An antibody Fv against glycine cleavage system H protein

The starting design was an antibody Fv that sat on the strands and adjoining loops of glycine cleavage system H protein, with both chains making contact. Nothing was tested in a lab: structures and outcomes alike were computed.

Target: MADLHYPADLRYTKEHEWIRVEGNVGTVGITAFAQDQLGDVVFVEVPAVGAEVVQGKQFGTVESVKTVSDLFSPVSGKVVEVNKALEDHPELVNQDPYGQGWMIKVELKDPAELDALMDSAAYQAFLKEAGH

Starting design: VH: QVQLVQSGAEVKKPGSSVKVSCKASGGSISNHRLSWVRQAPGQGLEWMGGILPLLGTTNYAQKFQGRVTITADESTSTAYMELSSLRSEDTAVYYCARAPKNARYSDMDVWGKGTTVTVSS VL: QSVLTQPPSVSAAPGQKVTISCSGSSSNIGKLDVSWYQQLPGTAPKLLIYDNNKRPSGIPDRFSGSKSGTSATLGITGLQTGDEADYYCGTLDIKLKQPAVFGGGTKLTVL

This is the structural model for those sequences.
Amino acid sequence: MADLHYPADLRYTKEHEWIRVEGNVGTVGITAFAQDQLGDVVFVEVPAVGAEVVQGKQFGTVESVKTVSDLFSPVSGKVVEVNKALEDHPELVNQDPYGQGWMIKVELKDPAELDALMDSAAYQAFLKEAGH
Amino acid sequence: QVQLVQSGAEVKKPGSSVKVSCKASGGSISNHRLSWVRQAPGQGLEWMGGILPLLGTTNYAQKFQGRVTITADESTSTAYMELSSLRSEDTAVYYCARAPKNARYSDMDVWGKGTTVTVSS
Amino acid sequence: QSVLTQPPSVSAAPGQKVTISCSGSSSNIGKLDVSWYQQLPGTAPKLLIYDNNKRPSGIPDRFSGSKSGTSATLGITGLQTGDEADYYCGTLDIKLKQPAVFGGGTKLTVL
Repeated sequence: MADLHYPADLRYTKEHEWIRVEGNVGTVGITAFAQDQLGDVVFVEVPAVGAEVVQGKQFGTVESVKTVSDLFSPVSGKVVEVNKALEDHPELVNQDPYGQGWMIKVELKDPAELDALMDSAAYQAFLKEAGH
Repeated sequence: QVQLVQSGAEVKKPGSSVKVSCKASGGSISNHRLSWVRQAPGQGLEWMGGILPLLGTTNYAQKFQGRVTITADESTSTAYMELSSLRSEDTAVYYCARAPKNARYSDMDVWGKGTTVTVSS
Repeated sequence: QSVLTQPPSVSAAPGQKVTISCSGSSSNIGKLDVSWYQQLPGTAPKLLIYDNNKRPSGIPDRFSGSKSGTSATLGITGLQTGDEADYYCGTLDIKLKQPAVFGGGTKLTVL
């Protein structure tokens, strides 16, 4: 727990997704905690460019050697980019969850939705309350 | 209990296409990974590809990439598999199968009865 | 040829025990859970075992599964003539990027 990093420039969900917003586009992935719990990621399924995602609804799945987990969108909007590198290199989710392990980029429909998300300090407190 | 009801047997000429349907009765397909698995006469099972209808995401075995198209229509709870450029070697029984919600493709707990496709040379 | 290797056939008398092996690699069985399927003559396959050793509802406990290293084993005790079928293992293969792959199948004959 103390060894994992949670960048201060991100917003976080209770389902362990992160979003980095630059202009009106948010980049989405899973946290260092999530990839640590999952173990080796072997398969990632995300929607195509042009798909609509909805805050708090499933947008994808991640499959590890241990389990299949649902991915929930931090925001509502349109998918404008997907990380195709994960087709051949799903392990990037483990190796660089906040960089090369990103999953989708979403054009935000409503920036006010970010107010419902946790900052880094709140997310770390949330993890400690759950016994991590 | 969910049942997967497949379309009827087909006889096709080489070079044509076939589209097989698979309708879920008594259940949803939306959150379930659906697979198409074929079995040539006297041979084993061969996974062709699958779809997760909720997300519209597809996966294809490399052998069939470029010839197979898998789609789903959530409004009718029906999946489709279209195989193009048919050859005599494509003569087989084609099964659809469903994994439980949140399960891997390889945990196929519900199977259709199969659709016989005969490609006459 | 499949990346999962099974013996082509096995046989045993009613009441006896048989095992069916499934040999894979570190890109499949070595890392991922294994499922087993039974295909009775003229019928669709039926899921028999998932997550290496778990039985779906309705599968009797005389069917068992295990996994060690890069190999999986289906065990059947108290063999019945109705167990005469083809048996397939299945799993994900990371190297092929294929979320489902089947073994070549094993024909069980109950003598």

Numbering is sequential along each chain. Antibody residues are labelled heavy or light, and all others belong to the target.

Heavy Arg33 in CDR-H1 formed a salt bridge with Glu45 and a hydrogen bond to Thr61. In CDR-H2, heavy Leu55 lay against Phe59 and Gly60, heavy Thr57 met Glu45, and heavy Asn59 touched Phe43 while hydrogen-bonding to Glu45. Heavy Arg104 in CDR-H3 lay along Glu63, paired with its charge and hydrogen-bonded to the backbone of Ser64 and Val65. Light Lys31 in CDR-L1 rested on Val65. In CDR-L3, light Ile94 covered Val42, light Pro99 covered Phe43, and light Lys97 made a salt bridge with Asp88. Each candidate was built on the best design so far, the incumbent, and compared with it.

Candidate 1. Heavy H32Y/heavy L34F/light P99A scored far above the starting design and became the incumbent. Neither heavy position, both in CDR-H1, touched the target steadily before or after, and light Ala99 only grazed Phe43, where proline had packed. Elsewhere, heavy Leu54 settled on Gln58, heavy Leu55 reached Glu45 and heavy Lys101 hydrogen-bonded to Gln58. The hydrogen bonds from heavy Arg33 to Thr61 and heavy Asn59 to Glu45 were lost. The loops may have reseated, but no single substitution could be credited.

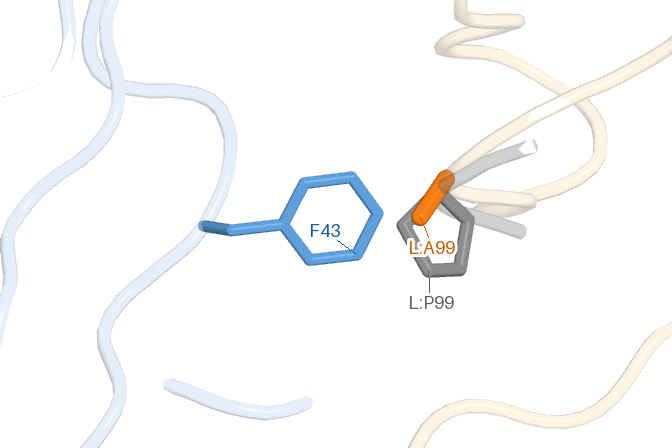
Light P99A beside target Phe43, with the old side chain in gray, the new one in orange and target residues in blue. Only one of the repeated predictions is pictured each time, with dashes for its possible hydrogen bonds; the text counts only contacts that most of the models share.

Candidate 2. Heavy T57V/heavy R104K/light L32E was expected to reduce affinity sharply, and no reliable pose emerged. Valine removed the hydroxyl that heavy Thr57 now offered Glu45, and glutamate put a charge where light Leu32 had rested on nonpolar Val65. Lysine kept the charge at heavy 104 but lacked arginine's broad hydrogen-bonding head. Any of these could have contributed.

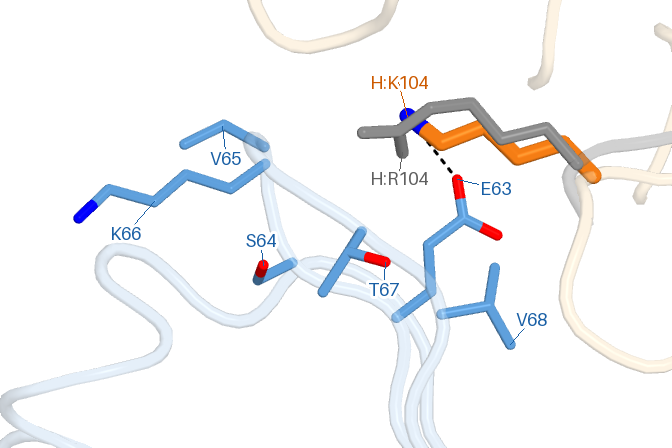
Heavy R104K with target residues Glu63 through Val68.

Candidate 3. With heavy T57A, predicted binding was essentially unchanged, and the incumbent stayed. Alanine still lay against Glu45 but could not hydrogen-bond to it, and light Leu92 lost contact with Phe43. The threonine hydroxyl appeared dispensable, perhaps because heavy Arg33 already supplied a partner for that carboxylate.

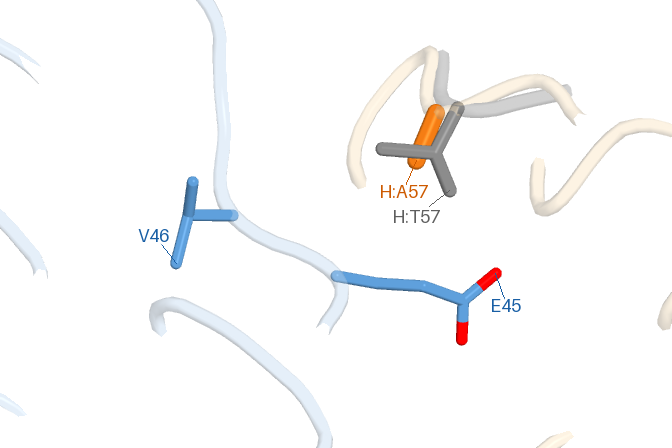
Heavy T57A near target Glu45 and Val46.

Candidate 4. Heavy S106A scored level with the incumbent and was not kept. Neither serine nor alanine at this CDR-H3 position made steady contact with the target, so removing the hydroxyl probably cost the interface nothing.

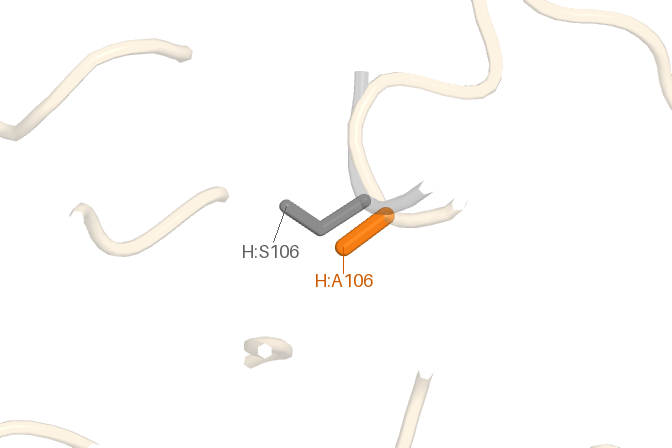
Heavy S106A, with no target residue near enough to be drawn.

Candidate 5. The predicted effect of light K97F was strongly negative. The salt bridge to Asp88 gave way to a ring lying against Glu87 and Asp88, an acidic helical patch poorly suited to a nonpolar group. Light Gln98 gained contact with Phe43, but light Leu92 left Val42 and Phe43, and heavy Leu55 left Glu45. The cost thus seemed to spread beyond the lost charge pair.

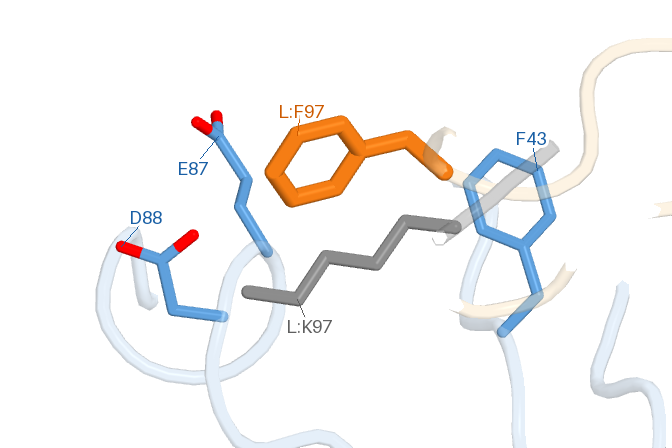
Light K97F with target Phe43, Glu87 and Asp88.

Candidate 6. Heavy R104E scored far below the incumbent, and the complex could not be modelled with confidence. Arginine had paired with Glu63 and donated hydrogen bonds to the backbone of Ser64 and Val65. Glutamate could do neither and would probably repel Glu63.

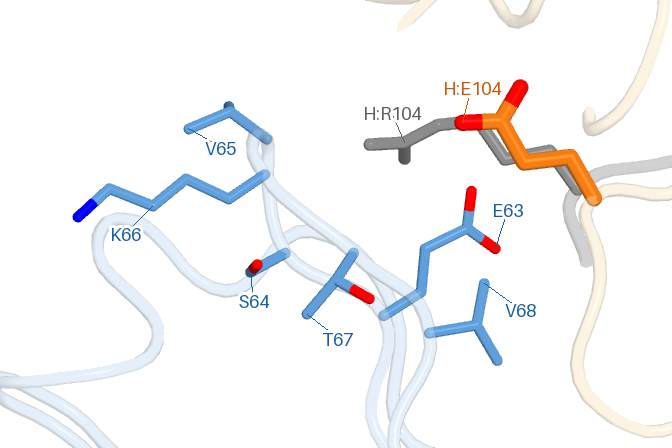
Heavy R104E with target residues Glu63 through Val68.

Candidate 7. Predicted binding was greatly reduced by heavy R104G. A pose survived, but glycine merely brushed Glu63 and Val68, without the salt bridge or backbone hydrogen bonds, and light Leu92 lost Val42. Since glycine introduced no opposing charge, the result suggested that arginine's own interactions were needed, although added loop flexibility may also have mattered.

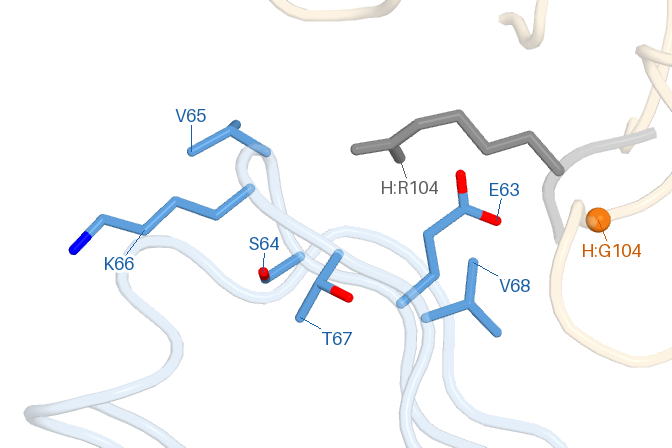
Heavy R104G with target residues Glu63 through Val68.

Candidate 8. Heavy N102G was expected to enhance affinity and became the incumbent. Asparagine had only skimmed Val68 and Asp70, and glycine kept a faint touch on Val68. Heavy Arg33 recovered its hydrogen bond to Thr61, while heavy Lys101 lost its hydrogen bond to Gln58 and a salt bridge to Asp70. This exchange did not clearly explain the gain; glycine may have let CDR-H3 adopt a more comfortable shape.

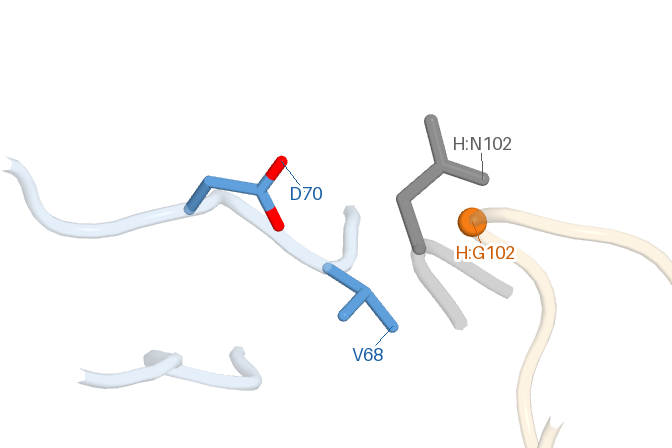
Heavy N102G near target Val68 and Asp70.

Candidate 9. For heavy T57N/heavy R104P/light I94L, the predicted effect was strongly negative, with no dependable pose. The substitutions altered the residues facing Glu45, Glu63 and Val42, respectively. Proline, which cannot donate hydrogen bonds and constrains the backbone, was the likeliest cause given the single substitutions at heavy 104. The other changes could not be judged separately.

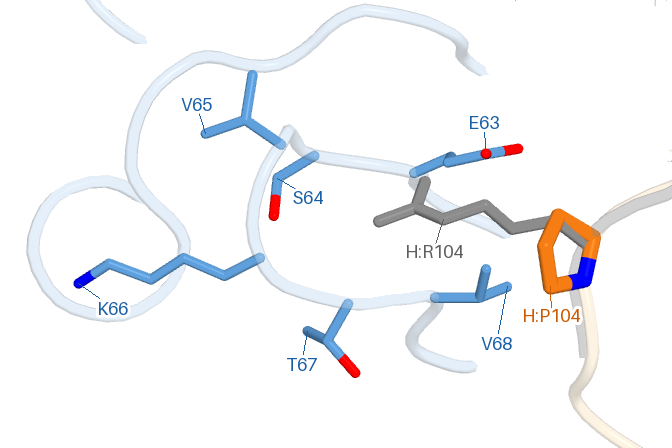
Heavy R104P overlaid on the incumbent's pose, with target residues Glu63 through Val68.

Candidate 10. Light L92Y scored far below the incumbent. In CDR-L3, leucine had sat firmly on Val42, whereas tyrosine made only glancing contact with Val42, Phe43 and Glu63. Light Ala99 lost its packing on Phe43, and new contact between heavy Arg104 and Val68 did not compensate. The larger, rigid ring probably fitted this strand surface less well than an aliphatic side chain.

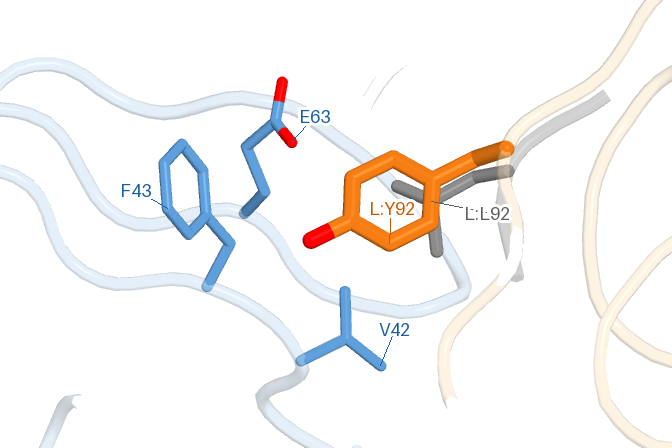
Light L92Y with target Val42, Phe43 and Glu63.

Candidate 11. Heavy R104G, now on the background containing heavy Gly102, was again expected to reduce affinity greatly. This time no trustworthy pose was found. The neighbouring change evidently had not relieved the dependence on arginine's contacts with Glu63, Ser64 and Val65.

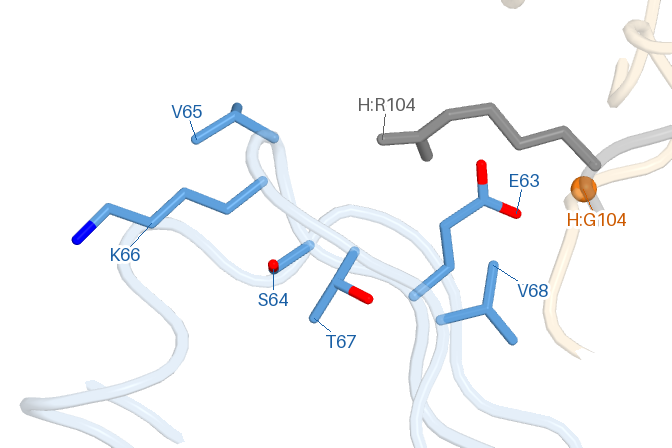
Heavy R104G with target residues Glu63 through Val68.

Candidate 12. Predicted binding fell steeply with heavy G102V/heavy R104D/light L92I, and the placement on the target was uncertain. Aspartate put a short acid where arginine had paired with Glu63, which alone could plausibly account for the loss. Valine replaced the flexible glycine near Val68, and isoleucine changed the branching against Val42, but neither effect was isolated.

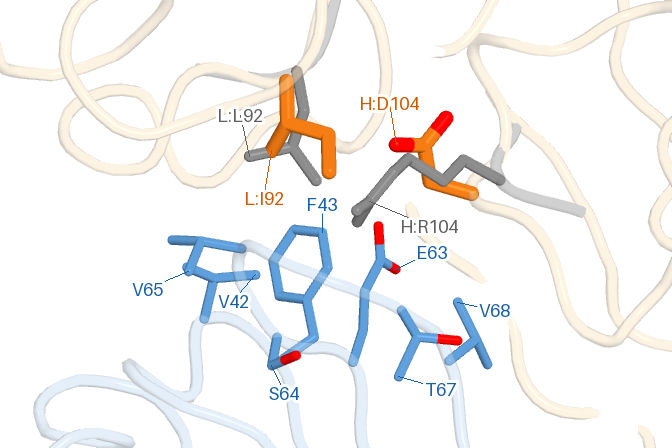
Heavy R104D and light L92I with target Val42, Phe43, Glu63, Ser64, Val65, Thr67 and Val68.

Candidate 13. Heavy L55I left predicted binding about the same and was not adopted. Isoleucine kept Phe59 and Gly60 and traded Glu45 for Val46 and Pro47. This largely nonpolar patch appeared to accept either shape.

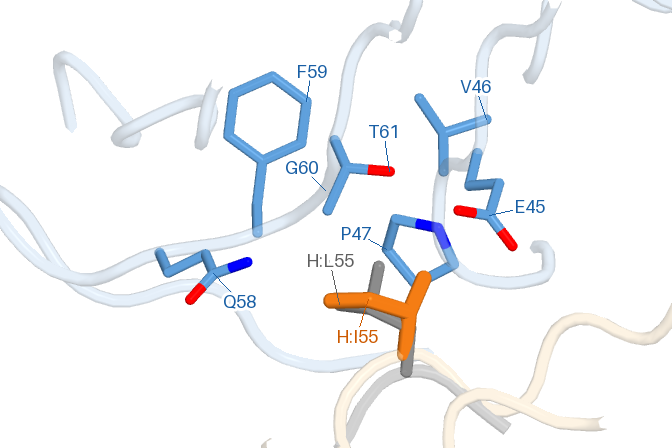
Heavy L55I with target Glu45 through Pro47 and Gln58 through Thr61.

Candidate 14. The predicted effect of heavy L52F was negative. Leucine at this CDR-H2 position had lightly touched Glu45 and Thr61, and phenylalanine added only a marginal contact with Gln58. Heavy Arg104 gained Val68 but lost its hydrogen bond to the Val65 backbone, while heavy Leu55 left Glu45 and light Ala99 left Phe43. The added bulk may have nudged the Fv away from better contacts.

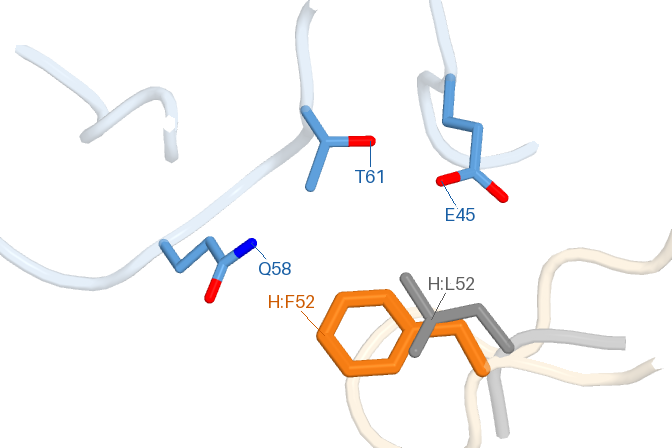
Heavy L52F with target Glu45, Gln58 and Thr61.

Candidate 15. Light L32I scored above the incumbent and replaced it. Like leucine, isoleucine rested on Val65 from CDR-L1, and light Leu92 now also packed against Glu63. Branching closer to the backbone may have seated the light chain more snugly while preserving the nonpolar match.

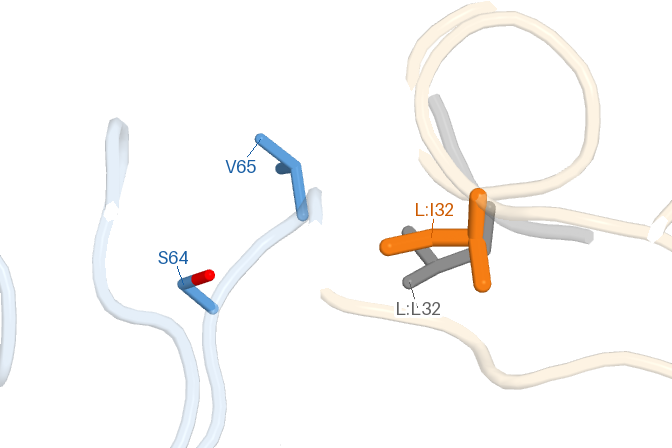
Light L32I beside target Ser64 and Val65.

Candidate 16. Light K97Y was expected to reduce affinity substantially and yielded no convincing pose. In this incumbent, lysine lay against Asp88 without a steady salt bridge. Together with the phenylalanine result, this suggested that the acidic patch favored a flexible, positive side chain over a ring, even one bearing a hydroxyl.

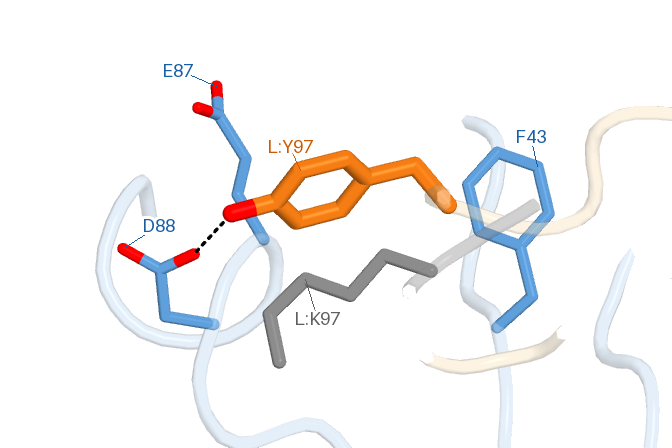
Light K97Y with target Phe43, Glu87 and Asp88.

Candidate 17. Heavy L55I, on the background containing light Ile32, scored about the same as the incumbent and was not kept. Leucine had contacted Glu45 and Gly60, while isoleucine met Val46, Pro47, Phe59 and Gly60. Once more, the wider footprint brought no predicted advantage.

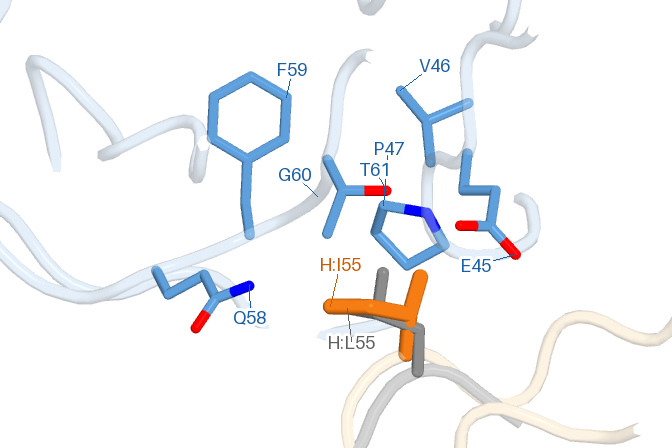
Heavy L55I with target Glu45 through Pro47 and Gln58 through Thr61.

The best design overall was candidate 15, carrying heavy H32Y/L34F/N102G and light L32I/P99A. It scored far above the start, with a confidently predicted interface.

Final design: VH: QVQLVQSGAEVKKPGSSVKVSCKASGGSISNYRFSWVRQAPGQGLEWMGGILPLLGTTNYAQKFQGRVTITADESTSTAYMELSSLRSEDTAVYYCARAPKGARYSDMDVWGKGTTVTVSS VL: QSVLTQPPSVSAAPGQKVTISCSGSSSNIGKIDVSWYQQLPGTAPKLLIYDNNKRPSGIPDRFSGSKSGTSATLGITGLQTGDEADYYCGTLDIKLKQAAVFGGGTKLTVL

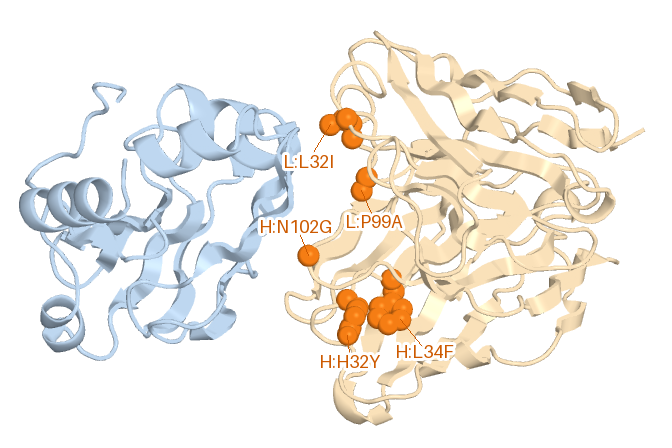
The whole final complex, with the target in pale blue, the Fv in pale orange and side chains that differ from the start as orange spheres.

Above all, the predictions favored arginine at heavy 104, pairing with Glu63 and bonding to the Ser64 and Val65 backbone. Every candidate that replaced it fell far behind, though only glutamate and glycine were tried alone. They also favored lysine at light 97 beside Asp88, leucine at light 92 over Val42 and Phe43, and isoleucine at light 32 on Val65. Glycine was preferred to asparagine at heavy 102. Heavy Arg33 on Glu45 and Thr61, heavy Leu54 on Gln58, light Lys31 on Val65, light Ile94 on Val42 and light Ala99 on Phe43 completed the modelled interface, but none was varied alone.

Heavy 55 accepted leucine or isoleucine, and heavy 57 and 106 tolerated alanine. The changes to avoid, by these predictions, were an acid facing Glu63, loss of the arginine there, and aromatic rings at light 92, light 97 or heavy 52.